Scientist: The target is a bacterial acylphosphatase: MHIARYFLISGRVQGVGYRYFAMRAANHYQLSGYVRNLISGQVEIIVEGQREAIEGFKKELAAGPYHAQVVQLEEKVLEISGRYQGFRIDY

The starting nanobody, numbered sequentially along its chain, is: QVQLVESGGGLVQAGGSLRLSCAASGITVSTYLMAWYRQDPGKQRALVARIFSDGFIIYDDSVKGRFTISRDNAKNTVHLQMNSLKPEDTAVYYCNAVNLRTGPDYWGQGTQVTVSS

Predicted starting complex, target first:
Amino acid sequence: MHIARYFLISGRVQGVGYRYFAMRAANHYQLSGYVRNLISGQVEIIVEGQREAIEGFKKELAAGPYHAQVVQLEEKVLEISGRYQGFRIDY
Amino acid sequence: QVQLVESGGGLVQAGGSLRLSCAASGITVSTYLMAWYRQDPGKQRALVARIFSDGFIIYDDSVKGRFTISRDNAKNTVHLQMNSLKPEDTAVYYCNAVNLRTGPDYWGQGTQVTVSS
């Protein structure tokens, strides 16, 4: 089932390779969307793809790369837009 | 040092079966993204199947229903059961390991699969 999700990640998640980690994970899970840093210090992610792949990706986001400390991961259901080709870091 | 060693390749008639094995040392297959890729002469390696640490599996459409990837954590080994083989499945098959948090991807030396008509 093809779905869309928004994730908001809080903690020590900027300047620790989180966006690159997220992009690598998304590519291996064959997900589309983007990741970017927010001025708040949080990381924002939109993904579209298979439900089971997004569930595995969410577990990777909660764990994060070695130097990150994820304190909170918030999730919102989105409607599929179909507008993303691949997964990119958006600056 | 990381080592991936493939075995189980060979010559088989169309419709037959082979079971490929990838024995890993220096990494733990349960915590890596493990995959089988194939390479045709003059082409780039292409994904055949991937198994994720949580058990999620991706197959290339051309092998769905015929190939099964599996992981034996106790033996630190990954397998590819190849059934209903076709001449088009002829290629060198490579084991691949990825950790999303660290370092380089790892590759085995490959094992030849040849499917005769």

Colleague: All structures and binding changes here are computed, not measured, and reflect how a structure prediction model rates each variant's interface.

Scientist: The first round puts F52A/L100M into the binder. What do the original residues touch, and what happens?

Colleague: F52, in CDR2, lies against target H28 and Y29. L100, in CDR3, contacts target F21, R24, A25, H28 and E60, with a backbone hydrogen bond to R24. The modelled interaction gets much weaker, and the binder has no reliable placement. Losing an aromatic ring while making the leucine site more flexible may loosen both loops, but the effects can't be separated.

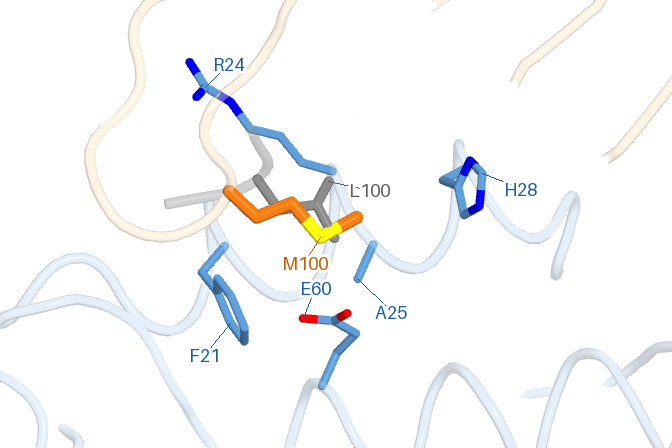
L100M near target F21, R24, A25, H28 and E60, with the old side chain gray, the new one orange and target residues blue. Throughout, dashed lines are the polar contacts of just the one model drawn; the text goes by what most predictions agree on, which may be fewer bonds.

Scientist: Back on the starting design, what about S53T/F56Y in CDR2? S53 grazes target E60, and F56 rests on target Y29, E52 and A53.

Colleague: This is expected to be a stronger binder, and it becomes the running best. Both new residues keep the same partners, so the contacts don't explain the gain. Tyrosine may suit a partly polar patch by keeping the ring and adding a hydroxyl.

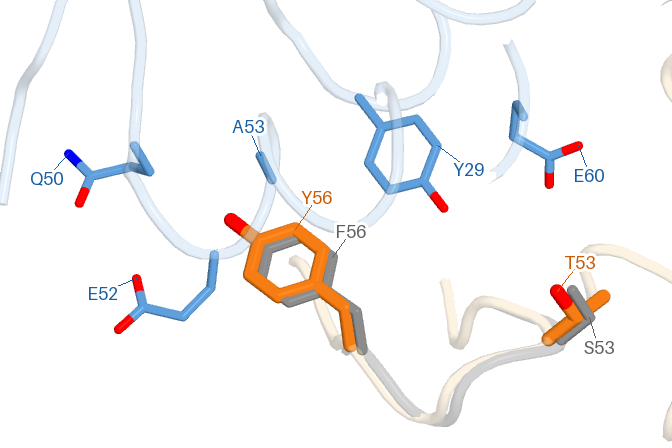
S53T/F56Y with target Y29, Q50, E52, A53 and E60.

Scientist: Next is L33A/T53S. L33, in CDR1, leans on target H28, while T53 just reaches target E60.

Colleague: Predicted binding is far weaker, so both substitutions are dropped. No dependable complex emerges to show why. Trimming two side chains together might leave too little support in this version of the binder.

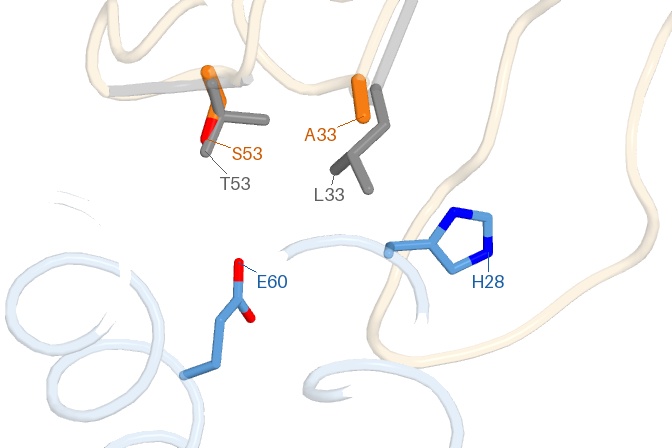
L33A/T53S beside target H28 and E60.

Scientist: And D54T/T102S? D54, in CDR2, skims target Y29, G56 and K59, and T102, in CDR3, sits against target Y66.

Colleague: The modelled interaction gets stronger, and both are carried forward. T54 only brushes target Y29 and K59, S102 has no consistent partner, and binder R101 loses its salt bridge to target E60. Those contacts don't account for the improvement, though removing a negative charge near target E60 could help.

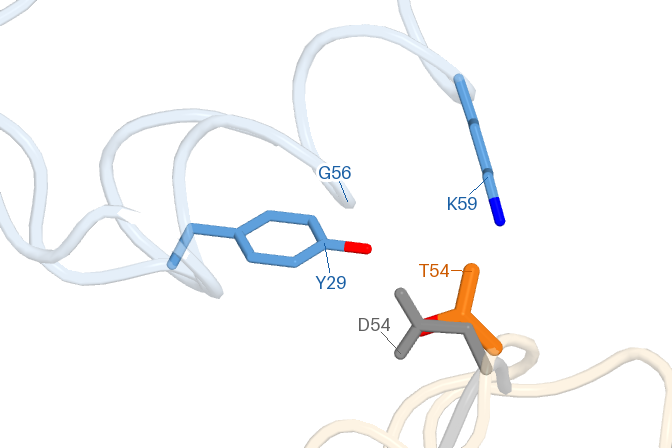
D54T with target Y29, G56 and K59.

Scientist: R101Q/D105Q neutralizes two CDR3 charges. R101 contacts target A63 and hydrogen-bonds to the backbone of target G64, while D105 forms a salt bridge with target R24.

Colleague: A much weaker binder is expected, and the running best stands. Q101 keeps the bond to G64 but loses the A63 contact, and Q105 makes no lasting contact with the target. Either the lost packing or the lost salt bridge could be responsible.

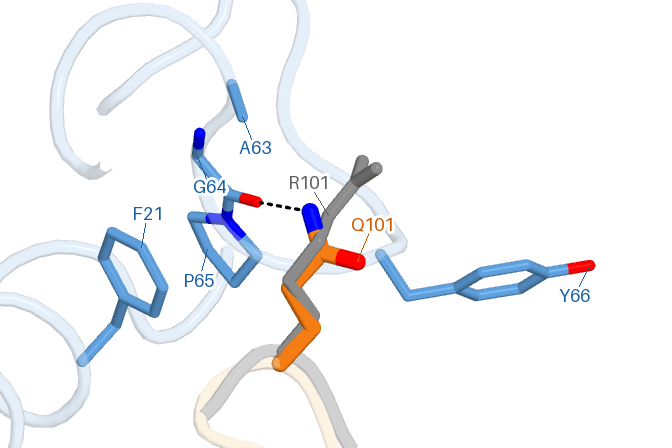
R101Q with target F21, A63, G64, P65 and Y66.

Scientist: What does F52T/T53S do? The F52 ring covers target H28 and Y29, and T53 has only a glancing contact with target E60.

Colleague: It strengthens the modelled interaction and gives a new running best. T52 touches target Y29 and hydrogen-bonds to it, while S53 hydrogen-bonds to E60. Binder T54 also gains a hydrogen bond to Y29 and settles against target G56 and K59. The smaller side chains may let CDR2 sit closer, with polar bonds making up for the ring.

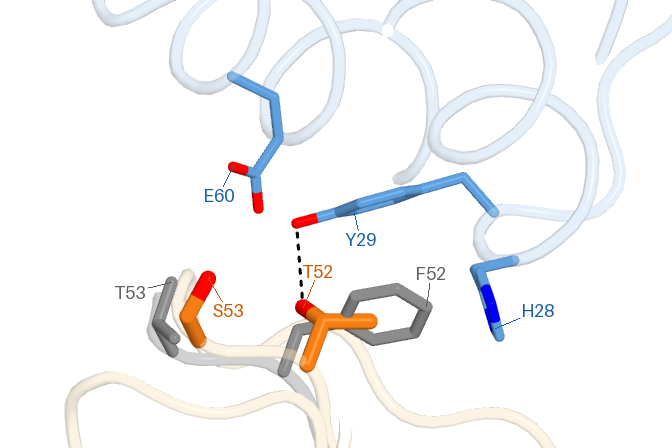
F52T/T53S alongside target H28, Y29 and E60.

Scientist: Then comes R101M alone. Binder R101 now touches target A63, hydrogen-bonds to the backbone of target G64, and shares a backbone-to-backbone hydrogen bond with target Y66.

Colleague: The predicted interaction weakens sharply, leaving no trustworthy binding position, so R101 stays. Methionine is long, but its side chain can't donate a hydrogen bond. That suggests arginine's charged tip helps hold CDR3 against this target loop.

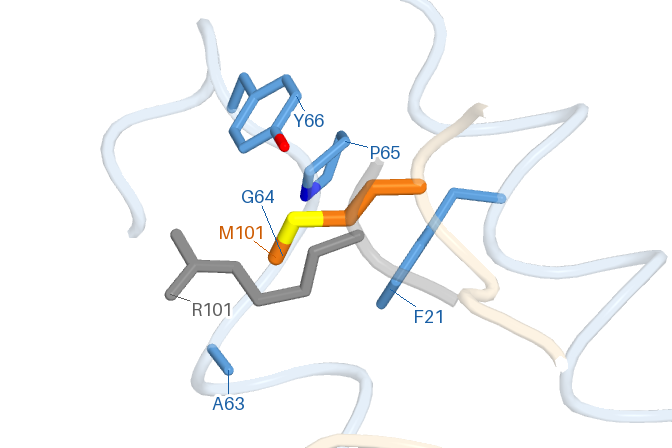
R101M near target F21, A63, G64, P65 and Y66.

Scientist: How about T54V/I58N in CDR2? T54 hydrogen-bonds to target Y29 and meets G56 and K59, while I58 rests against target Y29 and Q30.

Colleague: Binding is expected to be much weaker, and neither is kept. V54 touches all three of threonine's partners but lacks the hydroxyl for the hydrogen bond. N58 retains only Q30. Both substitutions take something from the hold on target Y29, a plausible cause of the drop.

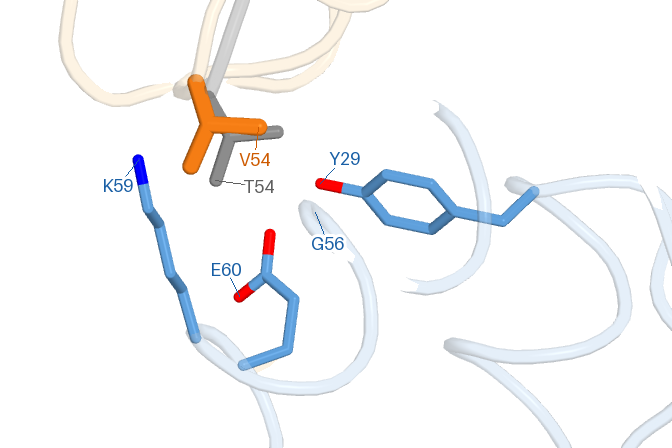
T54V with target Y29, G56, K59 and E60.

Scientist: Now L33A is tried by itself, with the binder's leucine still lying against target H28.

Colleague: The modelled interaction gets stronger, so A33 joins the running best. Alanine hardly reaches H28. Binder S102 gains contact with target Y66, while binder R50 loses a hydrogen bond to the H28 backbone and binder L100 loses contact with target E60. Perhaps the smaller residue lets the loops resettle. The same substitution was part of a large loss in round three, so its effect seems to depend on its neighbors.

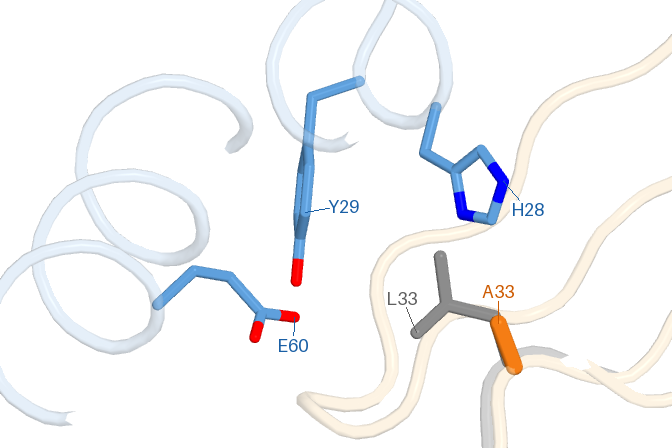
L33A beside target H28, Y29 and E60.

Scientist: What happens with R50Q/Y56M? In CDR2, R50 contacts target H28, and Y56 lies across target Y29, E52 and A53.

Colleague: That pair makes the computed interaction far weaker and is discarded. The binder can't be placed with confidence. Methionine lacks tyrosine's flat face, and glutamine is shorter than arginine and uncharged, so either might undo the packing on this target helix.

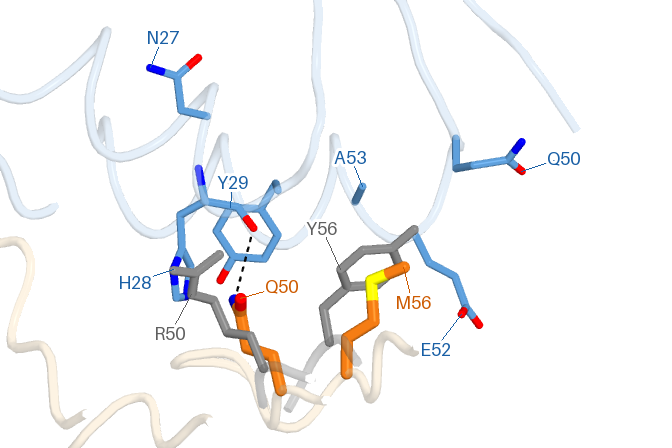
R50Q/Y56M with target H28, Y29, E52 and A53 among the residues drawn.

Scientist: T52F/T54D restores two starting residues. Both binder threonines hydrogen-bond to target Y29; T52 also presses against it, and T54 against target G56 and K59.

Colleague: The result is a much weaker predicted binder, so the threonines remain. F52 regains target H28, but D54 makes only faint contacts, and both hydrogen bonds to Y29 vanish, as does the one from binder S53 to target E60. CDR3 contacts shift too, with new backbone bonds to target R24 but no L100 packing on target F21 or R24. Aspartate may be a poor substitute at position 54, though this round doesn't isolate it.

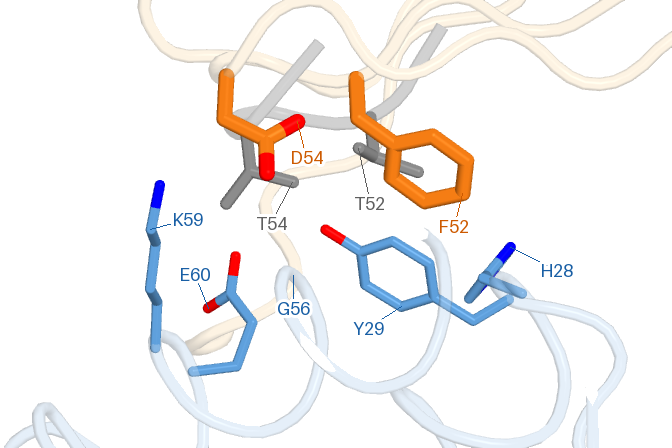
T52F/T54D with target H28, Y29, G56, K59 and E60.

Scientist: And S53L/Y56H? Binder S53 hydrogen-bonds to target E60, and Y56 still sits on target Y29, E52 and A53.

Colleague: The modelled interaction gets far weaker, and the running best is unchanged. With no credible bound arrangement, the reason is a guess. Leucine puts nonpolar bulk where a hydroxyl met a carboxylate, and histidine offers a smaller, more polar ring than tyrosine.

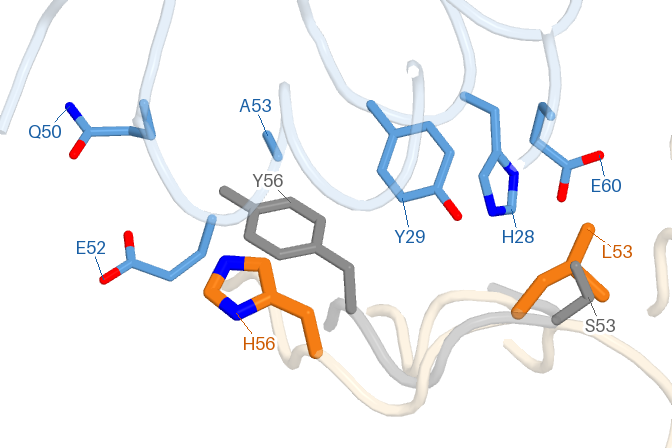
S53L/Y56H near target Y29, E52, A53 and E60.

Scientist: Y56W/L100W brings in two tryptophans. Y56 has those same partners, and L100 nestles among target F21, R24, A25 and H28.

Colleague: Expected binding weakens greatly, and both are rejected. The prediction settles on no convincing complex. Tryptophan may be too large for one site or both, particularly where leucine fits against the target helix.

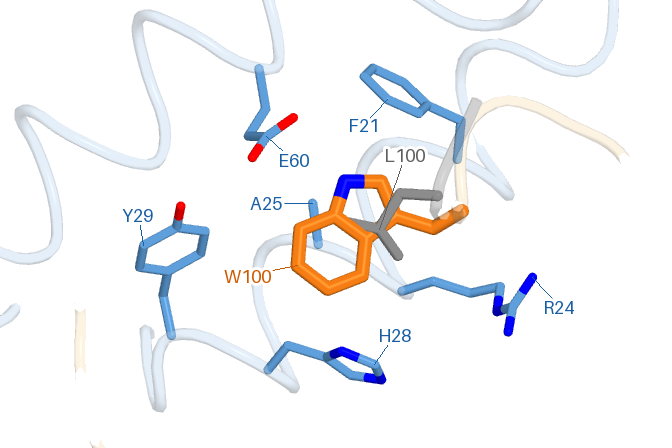
L100W with target F21, R24, A25, H28, Y29 and E60.

Scientist: Next is T52F/P104A. T52 touches and hydrogen-bonds to target Y29, while P104, in CDR3, has no stable contact with the target.

Colleague: This variant is expected to bind more strongly and takes over as the running best. F52 spans target H28 and Y29, while A104 has no regular partner. Binder T54 gains contact with target E60, binder N99 hydrogen-bonds to target Y66, and the L100 backbone bonds to target R24. In exchange, binder S53, V98 and L100 lose their bond or packing with target E60, H28 and F21, respectively. The ring may work better beside T54 than beside D54, or removing proline may let CDR3 adjust.

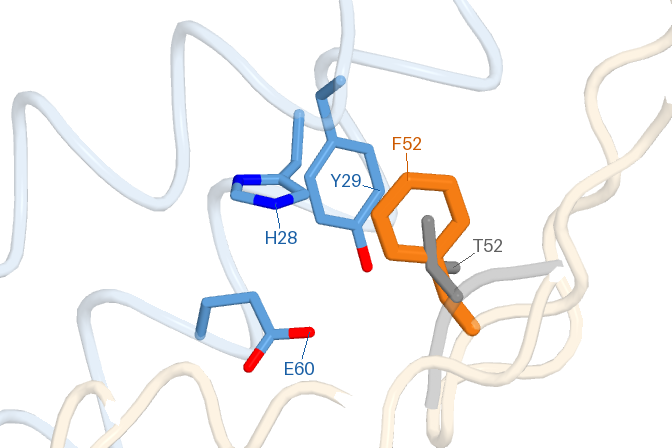
T52F beside target H28, Y29 and E60.

Scientist: What of Y56R/I58V? Both binder residues touch target Y29, with Y56 also on target E52 and A53, and I58 on target Q30.

Colleague: A far weaker interaction is predicted, with no well-defined placement, so neither is retained. Arginine could in principle pair with E52, but losing the ring and shortening the isoleucine probably removes too much packing around Y29.

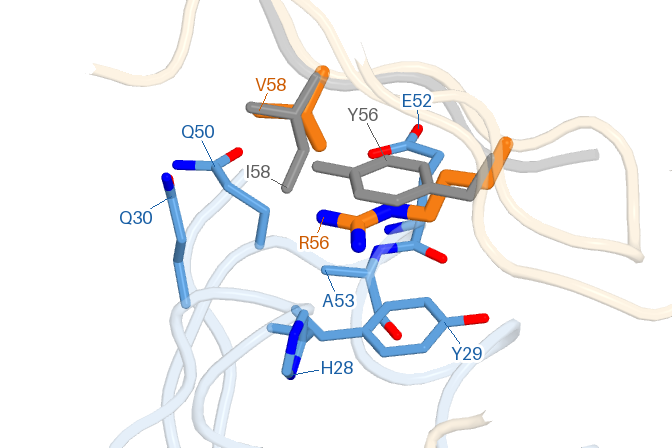
Y56R/I58V laid onto the earlier design's pose, with target Y29, Q30, E52 and A53.

Scientist: How does F52S/I58L fare? F52 contacts target H28 and Y29, and I58 contacts target Y29 and Q30.

Colleague: The modelled interaction becomes much weaker, and the running best holds. S52 keeps only Y29 and L58 only Q30, although binder R50 gains hydrogen bonds to target H28 and binder V98 now touches it. Threonine served at position 52 earlier, so ring loss may not be the whole explanation. Like asparagine, leucine at 58 misses Y29, hinting that isoleucine's shape matters.

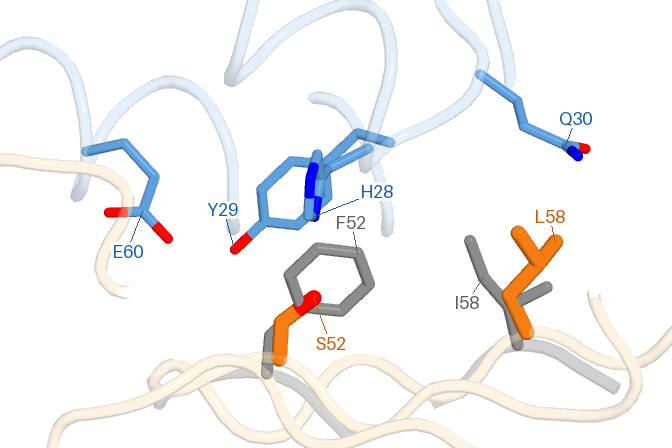
F52S/I58L with target H28, Y29, Q30 and E60.

Scientist: And S53E/T54S? S53 now lightly touches target E60, while T54 hydrogen-bonds to target Y29 and fits against target G56, K59 and E60.

Colleague: It is expected to be a weaker binder and is set aside. E53 puts a negative charge close to E60, S54 merely grazes Y29, and binder L100 loses contact with target A25. Charge repulsion and the loss of threonine's methyl group could both contribute.

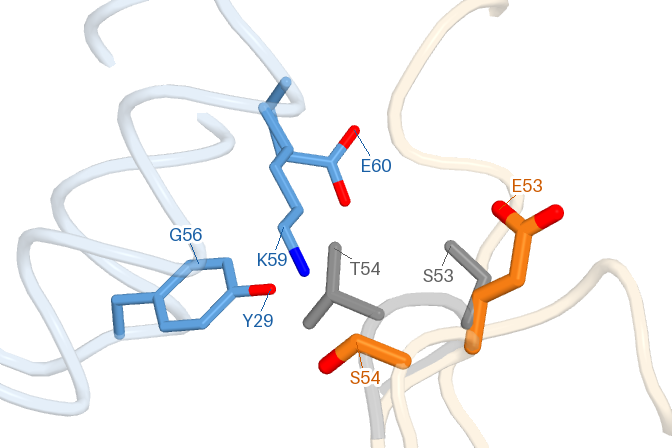
S53E/T54S near target Y29, G56, K59 and E60.

Scientist: What about F52H/G103D? F52 lies on target H28 and Y29, and G103, in CDR3, is just within reach of target R24.

Colleague: Modelled binding gets much weaker, so neither is adopted. H52 keeps both partners and adds a hydrogen bond to the H28 backbone, while D103 finds no steady partner, not even R24. Binder V98 and R101 gain contacts, and L100 loses target E60. These changes don't clearly explain so large a drop. Burying a polar ring or restricting a flexible glycine position might be costly.

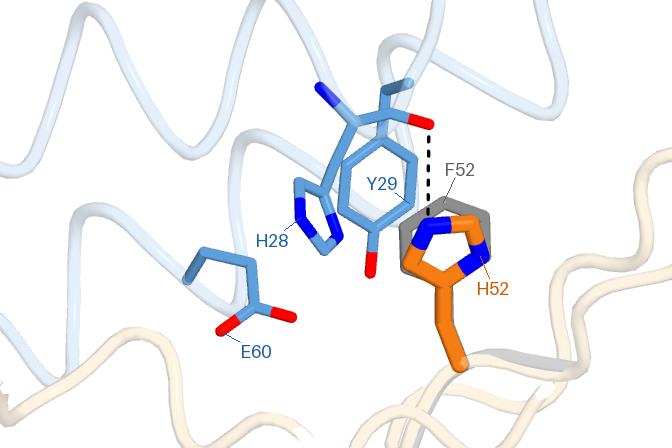
F52H with target H28, Y29 and E60.

Scientist: Which design comes out best overall?

Colleague: The one from round fourteen, which carries L33A/D54T/F56Y/T102S/P104A relative to the start. It is expected to be a much stronger binder than the starting design, and its interface is predicted with confidence.

Its sequence is: QVQLVESGGGLVQAGGSLRLSCAASGITVSTYAMAWYRQDPGKQRALVARIFSTGYIIYDDSVKGRFTISRDNAKNTVHLQMNSLKPEDTAVYYCNAVNLRSGADYWGQGTQVTVSS

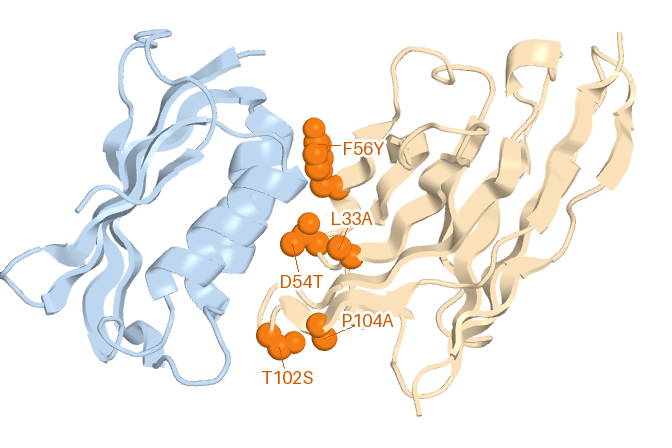
The whole final complex, with the target pale blue, the binder pale orange and side chains that differ from the start as orange spheres.

Scientist: So what does this target want from a binder?

Colleague: The predictions favor a CDR2 that surrounds target H28 and Y29, with R50 against H28 and with Y56 and I58 against Y29. Threonine suits binder position 54, where it hydrogen-bonds to Y29 and fits against target G56, K59 and E60. Position 52 can use phenylalanine for packing or threonine for hydrogen bonding, depending on its neighbors. A small hydroxyl side chain suits position 53, and alanine is favored at 33 in the later background.

In CDR3, they favor L100 against the target helix bearing R24, A25 and H28, and R101 bonding to the backbone of target A63 and G64, with N99 and S102 meeting target Y66.

The clearest thing to avoid is methionine in place of binder R101. The predictions also disfavor variants with acidic residues at binder positions 53, 54 or 103, or with replacements for Y56, I58 or L100. Those substitutions came in pairs, so each individual warning is less certain.